# Side-chain swaps in a nanobody designed against an EthD family reductase

Target, an EthD family reductase from Actinomycetota: MSKEPQTFAKWVVIWNLPPDTDVEAWEEWYWGHHVPLAIKMPGQVKYTVSKVEHVMYGAGYYRIAEQFFPDMDTLLASINSPEGKAVADDAGEFVVDLQLLASVETDVALDN

Starting nanobody, numbered sequentially along the chain: EVQLVESGGGLVQAGGSLRLSCVASGITIDDNLMAWYRQPPGNERDWVATIYASLTTYADSVKGRFTVSRDNAKNTLYLQMNSLEPEDTATYYCWDFSHNIWGQGTLVTVSS

The two are predicted to dock like this:
């Protein structure tokens, strides 16, 4: 019926590790402590995390996290909730070069 | 009624300092995401700095010279501006992302 592309609001978080970070310990903390906090953020409909394997060009980052919301108002409510603020505070000293982006994502139909 | 009111602008010589204040009323700022923007004469509004929970981030042009902070007890957001340059001349606005509310702006003029 509808042919309009679906859109979502997306919270994008990108970072590097501090110098001399014990990567195994950091990953244990991330999956064991940080991700469980992020899961509690209200209103998200999808949550993905990526590990950057190769920097092909430009400035490099270690990981990307993406959280998807039905609309910008829901994203806004989530990041300003107690849960969202707790996630932000938890990350503080464990990451460097932190980027926080609120974006609108549009699915683009592929020719198949 | 919800309002943001900026103050602290004025005329300052290059190399000088100013502290801007943004007092919120009708809402509690309570570590919510807030930002400073500026609009140079004849130009579009440019992002300056963001504060969210314990996190702060800055535009490259002001990094190291400007500091955003807040006092939740006074319901006030601050922008400390040091080492001011003529290119910093603009009307400065505070923005509450949570409520999508802007202040009226405060004019900063930096003379050479």
């Amino acid at each position: 019926m509808s042919k309009e592309p679906q859109t979502f609001a997306k919270w994008v978080v990108i970072w590097n590790l501090p110098p001399d970070t014990d990567v195994e310990a950091w990953e244990e903390w991330y999956w064991g402590h940080h991700v469980p906090l992020a899961i509690k953020m209200p209103g998200q409909v999808k949550y993905t995390v990526s590990k950057v394997e190769h920097v092909m060009y430009g400035a490099g980052y270690y990981r990307i996290a993406e959280q998807f919301f039905p609309d910008m108002d829901t994203l806004l409510a989530s990041i300003n909730s107690p849960e969202g603020k707790a996630v932000a505070d938890d990350a503080g000293e464990f990451v460097v070069d932190l980027q926080l982006l609120a974006s609108v994502e549009t699915d683009v139909a592929l020719d198949n | 009624e919800v309002q943001l009111v900026e103050s602290g602008g004025g005329l300052v010589q290059a190399g000088g300092s100013l502290r801007l204040s943004c007092v919120a009323s009708g809402i509690t700022i309570d570590d919510n995401l807030m930002a400073w923007y500026r609009q140079p004469p004849g130009n579009e509004r440019d992002w300056v700095a963001t504060i969210y929970a314990s996190l702060t981030t800055y535009a490259d042009s002001v990094k190291g010279r400007f500091t955003v902070s807040r006092d939740n007890a006074k319901n006030t957001l601050y922008l400390q501006m040091n080492s001011l340059e003529p290119e910093d001349t603009a009307t400065y606005y505070c923005w509450d992302f949570s409520h999508n509310i802007w202040g009226q702006g405060t004019l900063v003029t930096v003379s050479s």

All structures and effects on binding described here come from computational predictions of the complex, not from measurements.

## Step 1: Tyr52 to Phe, Ala53 to Phe, Phe97 to Arg

Together these swaps are expected to hurt binding. In the starting design, Tyr52 of CDR2 hydrogen-bonds to the backbone of target Ile79 and Gly84, and neighboring Ala53 rests against target Lys85. Phe97 of CDR3 lies on target Leu76 and Ile79. The variant cannot be placed reliably, so the lost hydroxyl, added bulk and new charge are all possible causes. The starting design remains the incumbent.

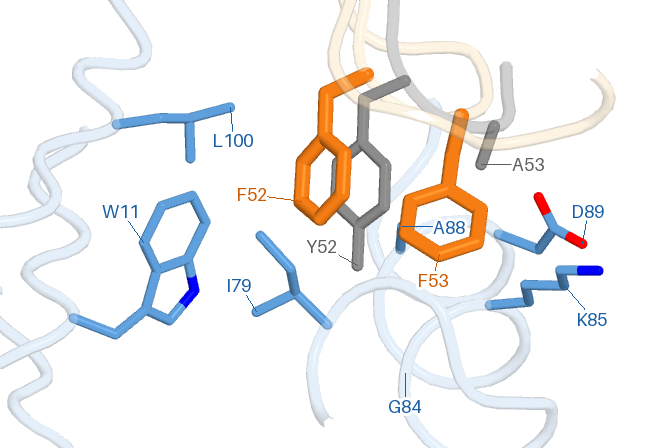
Tyr52 to Phe and Ala53 to Phe near target Ile79, Gly84 and Lys85, with old side chains in gray, new ones in orange and target residues in blue. The close-ups each come from a single predicted structure, whose polar contacts are dashed; the discussion ignores those that don't recur across predictions.

## Step 2: Asn32 to Tyr, Tyr52 to Trp, Thr57 to Leu

Predicted binding is stronger, and this variant becomes the incumbent. Trp52 keeps a hydrogen bond to the backbone of target Ile79 and extends its packing to Trp11 and Gly84. Leu57 reaches target Leu98 and Leu100, where threonine made no lasting contact. In CDR1, Tyr32 stays against target Asn80 but gives up the hydrogen bond to Lys85, and Leu33 loses its backbone bond to Asn80. Wider nonpolar coverage probably outweighs these losses, although no single swap can be credited.

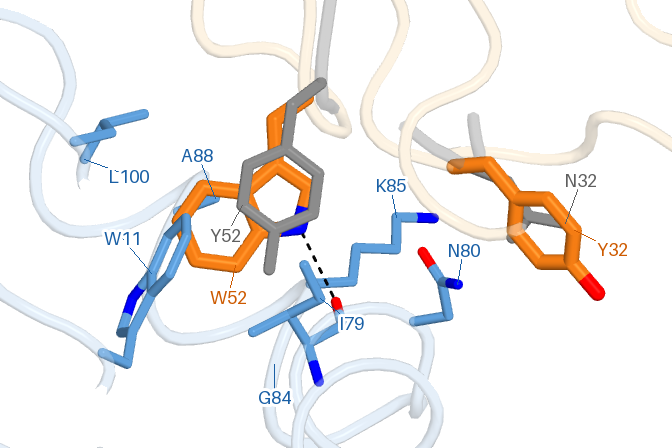
Tyr52 to Trp and Asn32 to Tyr, with target Trp11, Ile79, Asn80, Lys85 and Leu100.

## Step 3: Ser98 to Thr

This CDR3 swap is expected to leave affinity about the same. Threonine retains a hydroxyl and, like serine, hydrogen-bonds to target Asn80. The backbone bond from binder Leu33 to Asn80 returns without evident benefit. The incumbent keeps Ser98.

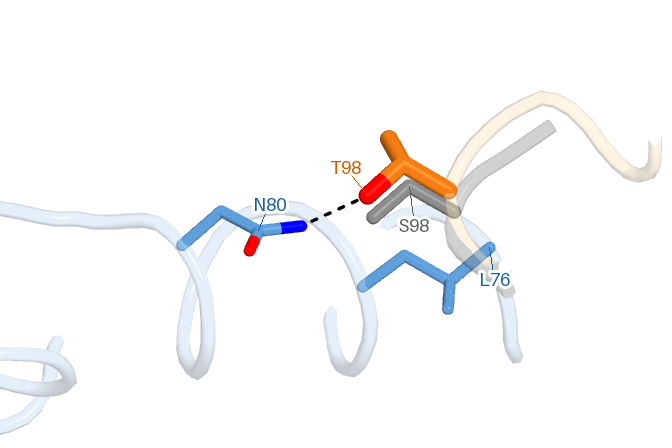
Ser98 to Thr beside target Leu76 and Asn80.

## Step 4: Leu33 to Val, Ala53 to Asp, Ser54 to Asn

Predicted binding is much weaker, and the swaps are dropped. In the incumbent, Leu33 contacts target Trp11 and Ile79, Ala53 touches Lys85, and Ser54 hydrogen-bonds to Asp89. No dependable binding arrangement emerges for the variant. Valine may be too short, or the new aspartate may be repelled by target Asp89.

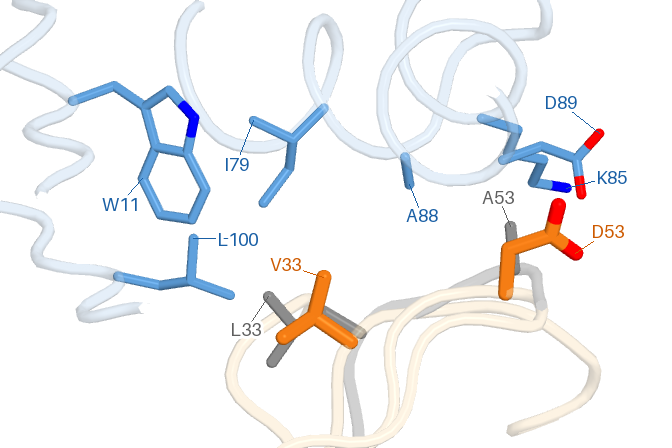
Ala53 to Asp and Leu33 to Val, with target Trp11, Ile79, Lys85 and Asp89.

## Step 5: Tyr32 to Glu, Leu55 to Gln, Ser98 to Ala

This combination is expected to reduce affinity sharply. It removes the ring and the hydroxyl with which binder Tyr32 and Ser98 meet target Asn80. It also substitutes a polar amide for the CDR2 leucine lying on target Ala88 and Leu98. The modelled complex is too uncertain to separate these effects, and the incumbent stands.

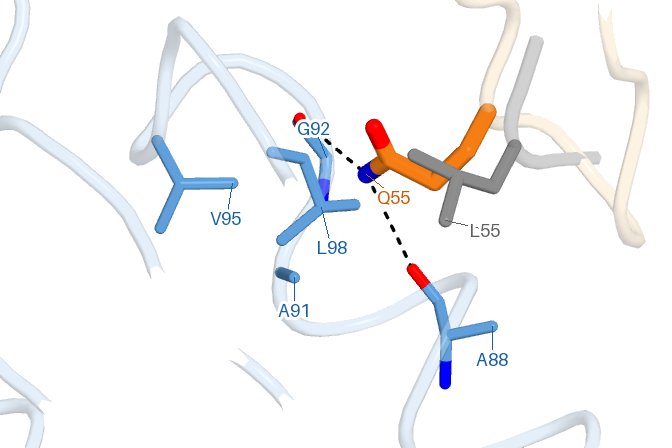
Leu55 to Gln near target Ala88, Ala91, Gly92 and Leu98.

## Step 6: Asp31 to Ile, Ala53 to Gly

The pair is expected to help, and both swaps are carried forward. Asp31 lay against target Lys85, whereas Ile31 settles on Asn80 and Ser81. Gly53 only grazes target Lys85, Ala88 and Asp89. Binder Leu33 regains its backbone bond to Asn80, while Phe97 leaves target Ala102. Isoleucine may offer a better packing surface and glycine may let CDR2 sit more comfortably, but their contributions are not separated.

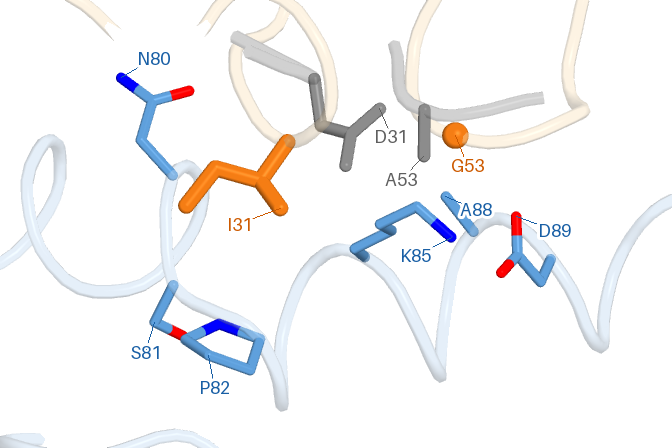
Asp31 to Ile and Ala53 to Gly, with target Asn80, Ser81, Lys85 and Asp89.

## Step 7: Phe97 to Leu

Predicted binding is essentially unchanged. The smaller leucine still contacts target Leu76 but no longer reaches Ile79, which suggests that the ring's extra reach contributes little. Phe97 stays in the incumbent.

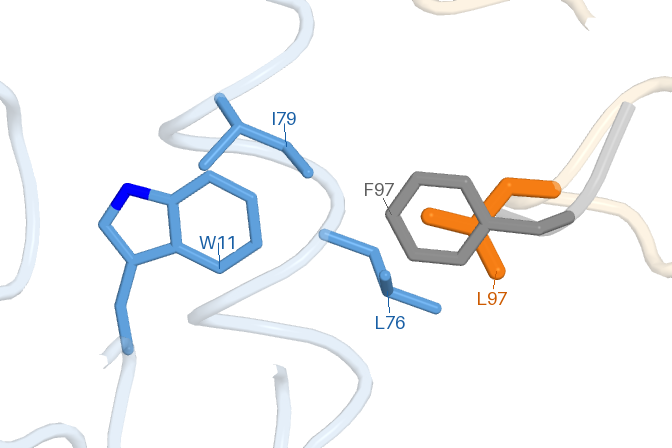
Phe97 to Leu near target Trp11, Leu76 and Ile79.

## Step 8: Leu57 to Lys, Ser98 to Val

These swaps are expected to hurt considerably and are not kept. Lys57 touches target Leu98 but loses Leu100, and its charge is probably a poor match for that nonpolar strand surface. Val98 contacts target Asn80 without serine's hydrogen bond or its packing on Leu76. Binder Ile31 also comes away from target Asn80 and Ser81.

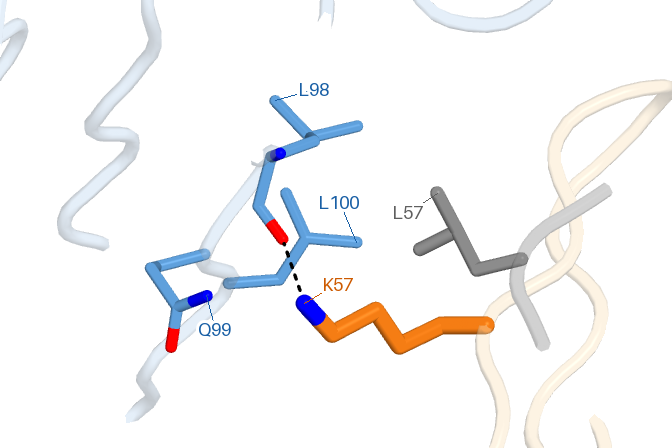
Leu57 to Lys beside target Leu98, Gln99 and Leu100.

## Step 9: Ser98 to Val

On its own, this swap is expected to reduce affinity, so serine stays. Valine packs against target Leu76 and Asn80 but cannot hydrogen-bond through its side chain. Because the similarly shaped threonine was tolerated in step 3, polarity appears to matter more than branching here. The steeper decline in step 8 suggests that Lys57 carried a cost of its own.

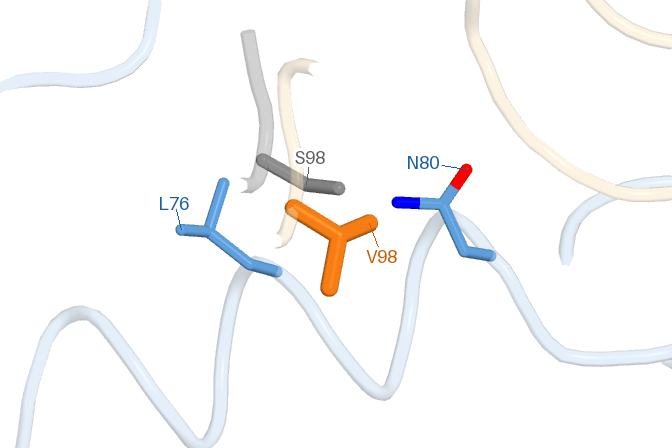
Ser98 to Val beside target Leu76 and Asn80.

## Step 10: Gly53 to Leu, Phe97 to Val

Predicted binding is far weaker, leaving the incumbent in place. Gly53 lies close to target Lys85, Ala88 and Asp89, where leucine may not fit. Valine at binder position 97 has less reach toward target Leu76 and Ile79. With no trustworthy placement of the variant, both explanations remain tentative.

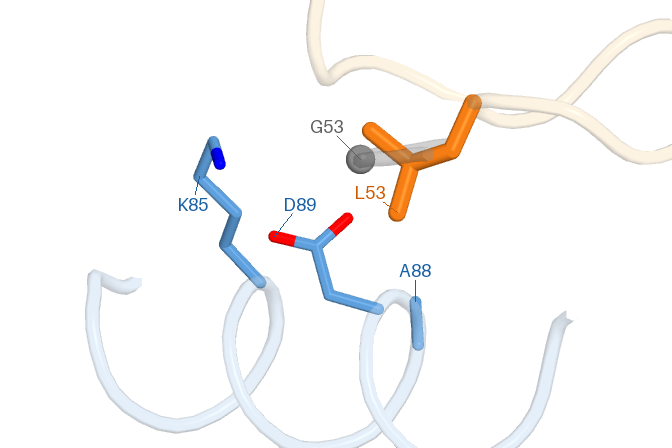
Gly53 to Leu near target Lys85, Ala88 and Asp89.

## Step 11: Leu33 to Tyr, Ser54 to Arg, Leu55 to Ala

A large loss of affinity is expected, and none of the swaps is retained. The backbones of binder Leu33 and Ser54 hydrogen-bond to target Asn80 and Asp89, respectively, and bulky replacements could disturb those close approaches. Alanine would give up much of Leu55's packing on target Ala88 and Leu98. The prediction yields no convincing complex in which to check these ideas.

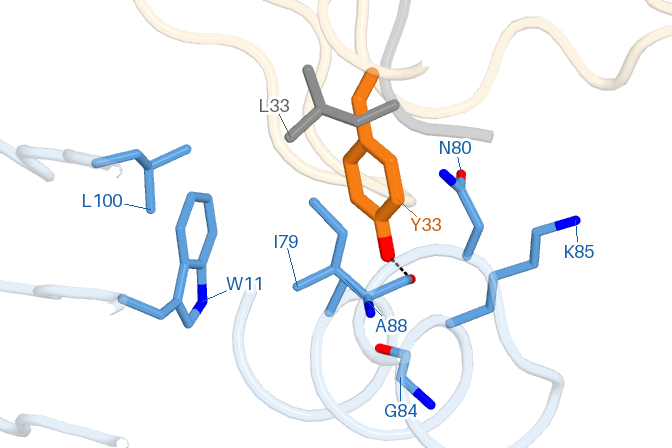
Leu33 to Tyr, with target Trp11, Ile79 and Asn80.

## Step 12: Asp30 to Glu, Tyr32 to Ser, Leu57 to Val

Predicted binding is weaker, so the incumbent is unchanged. In CDR1, Glu30 packs against target Lys85, which aspartate only brushed, but Ser32 makes scant contact with Asn80. Val57 keeps target Leu98 and falls short of Leu100, while binder Ile31 loses target Ser81. Binder Leu33 gains contact with target Trp11 and Ile79, and Phe97 with Leu75. These gains apparently fail to offset the shortened side chains.

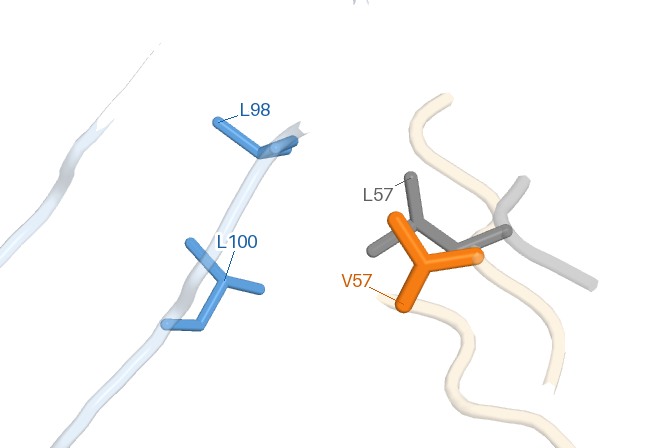
Leu57 to Val beside target Leu98 and Leu100.

## Step 13: Ile31 to Asp, Tyr32 to His, Ser54 to Gly

This set is expected to hurt and is discarded. Asp31 returns to target Lys85, abandoning the surface at Asn80 and Ser81. His32 still contacts target Asn80, and Gly54 preserves the backbone bond to Asp89. Binder Leu33 and Phe97 gain the same contacts as in step 12. Losing isoleucine's packing is a plausible cause, though the smaller ring or a more flexible CDR2 could also contribute.

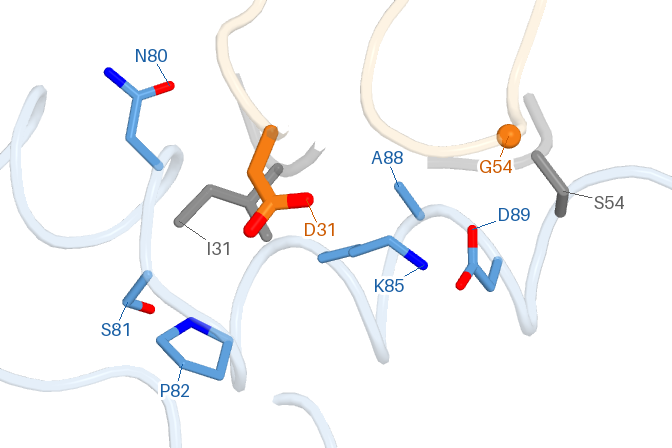
Ile31 to Asp and Ser54 to Gly, with target Asn80, Ser81, Lys85 and Asp89.

## Step 14: Gly53 to Ser

This single swap is expected to reduce affinity greatly, and glycine is retained. Serine packs on target Lys85 and adds a hydrogen bond to Asp89. Elsewhere, binder Phe97 regains target Ala102 and Ile31 loses Ser81. The contacts alone do not explain so large a decline. Even a small side chain may shift the loop against the target helix, which would fit the poor results of the combinations containing Phe, Asp or Leu here.

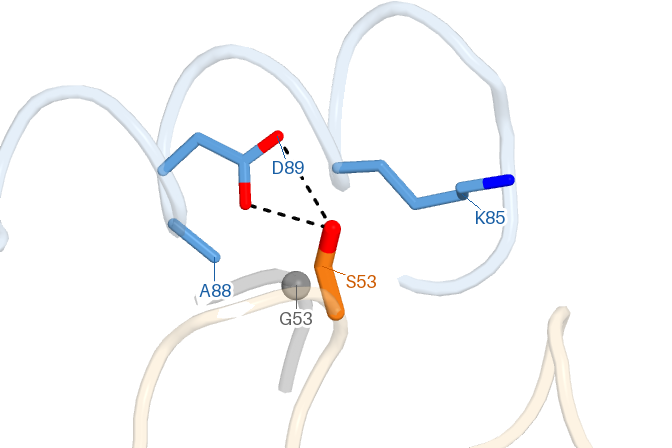
Gly53 to Ser near target Lys85, Ala88 and Asp89.

## Step 15: Asp30 to Glu

Predicted binding is much stronger, and this variant becomes the incumbent. Glutamate turns a glancing contact with target Lys85 into steady packing. Its extra methylene probably brings the same negative charge within better reach of the lysine. The gain comes even though binder Phe97 loses target Leu76 and Ser98 loses its hydrogen bond to Asn80. In hindsight, the accompanying swaps in step 12 likely masked this benefit.

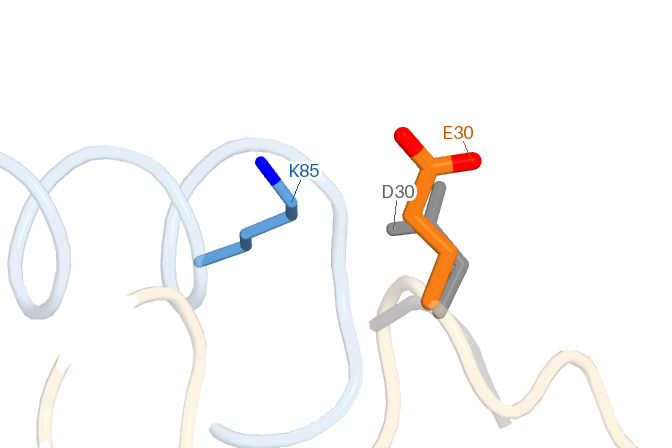
Asp30 to Glu beside target Lys85.

## Step 16: Tyr32 to His, Ser54 to Gly, Leu57 to Ile

These swaps are expected to hurt substantially and are not adopted. Each keeps its predecessor's contacts: His32 with target Asn80, Gly54 with Asp89, and Ile57 with Leu98 and Leu100. Binder Ile31 loses target Pro82, while the CDR3 contacts lost in step 15 return. These changes do not readily account for the decline. His32 and Gly54 also appeared together in step 13, which casts suspicion on the pair without isolating either.

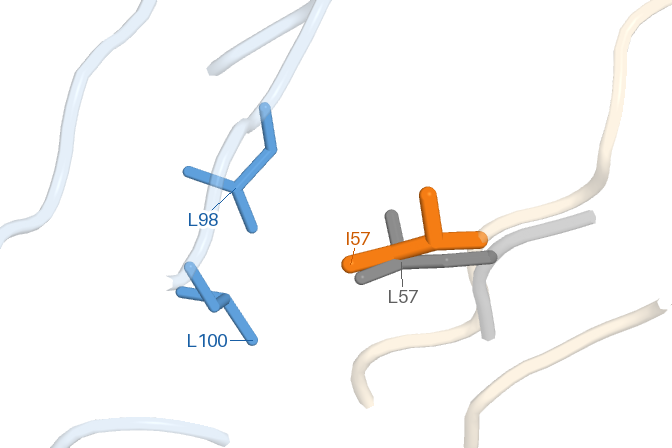
Leu57 to Ile beside target Leu98 and Leu100.

## Step 17: Thr56 to Lys, His99 to Ser

Little or no change in affinity is expected. Neither binder position 56 in CDR2 nor position 99 in CDR3 makes persistent contact with the target before or after the swaps, which probably explains the indifference. The incumbent is retained.

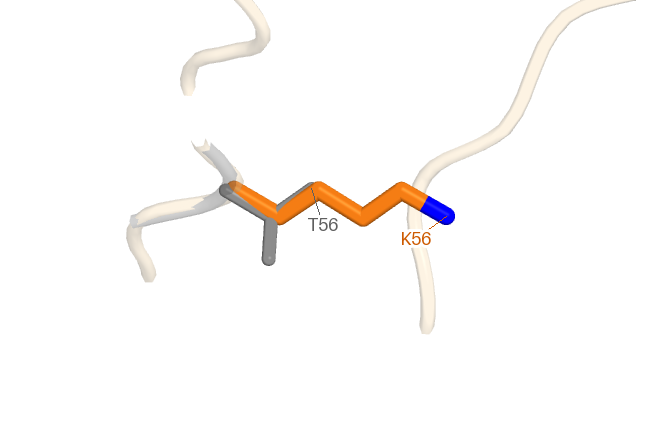
Thr56 to Lys, with no target residue close enough to be drawn.

## The final design and what the target favors

The best design is the incumbent from step 15, with a confidently modelled interface and much stronger predicted binding than the start. It carries Glu30, Ile31, Tyr32, Trp52, Gly53 and Leu57.

Final sequence: EVQLVESGGGLVQAGGSLRLSCVASGITIEIYLMAWYRQPPGNERDWVATIWGSLTLYADSVKGRFTVSRDNAKNTLYLQMNSLEPEDTATYYCWDFSHNIWGQGTLVTVSS

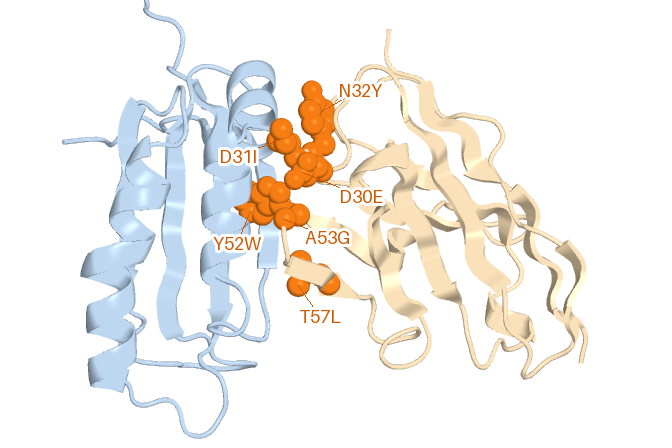
The whole final complex, with the target in pale blue, the binder in pale orange and side chains that differ from the start as orange spheres.

The predictions favor an interface carried mainly by CDR1 and CDR2, with a nonpolar core. Binder Trp52 covers target Trp11, Ile79, Gly84, Ala88 and Leu100 and hydrogen-bonds to the Ile79 backbone. Leucines surround it: binder Leu33 on target Trp11 and Ile79, Leu55 on Ala88, Ala91, Gly92 and Leu98, and Leu57 on Leu98 and Leu100. Support for these residues comes from combined swaps, so their individual importance is less certain.

At the edge, the clearest predicted gain comes from a long acidic side chain at binder position 30, facing target Lys85. The favored designs also place isoleucine at 31 against target Asn80, Ser81 and Pro82, and tyrosine at 32 against Asn80. Glycine is preferred at binder position 53, beside a serine at 54 whose backbone bonds to target Asp89. In CDR3, position 97 accepts Phe or Leu, and position 98 favors Ser or Thr, although its hydrogen bond is dispensable.

The predictions argue against adding bulk at binder position 53, even to gain a hydrogen bond, and against valine at 98. More tentatively, they disfavor shorter or polar replacements for the leucines and smaller residues at 32.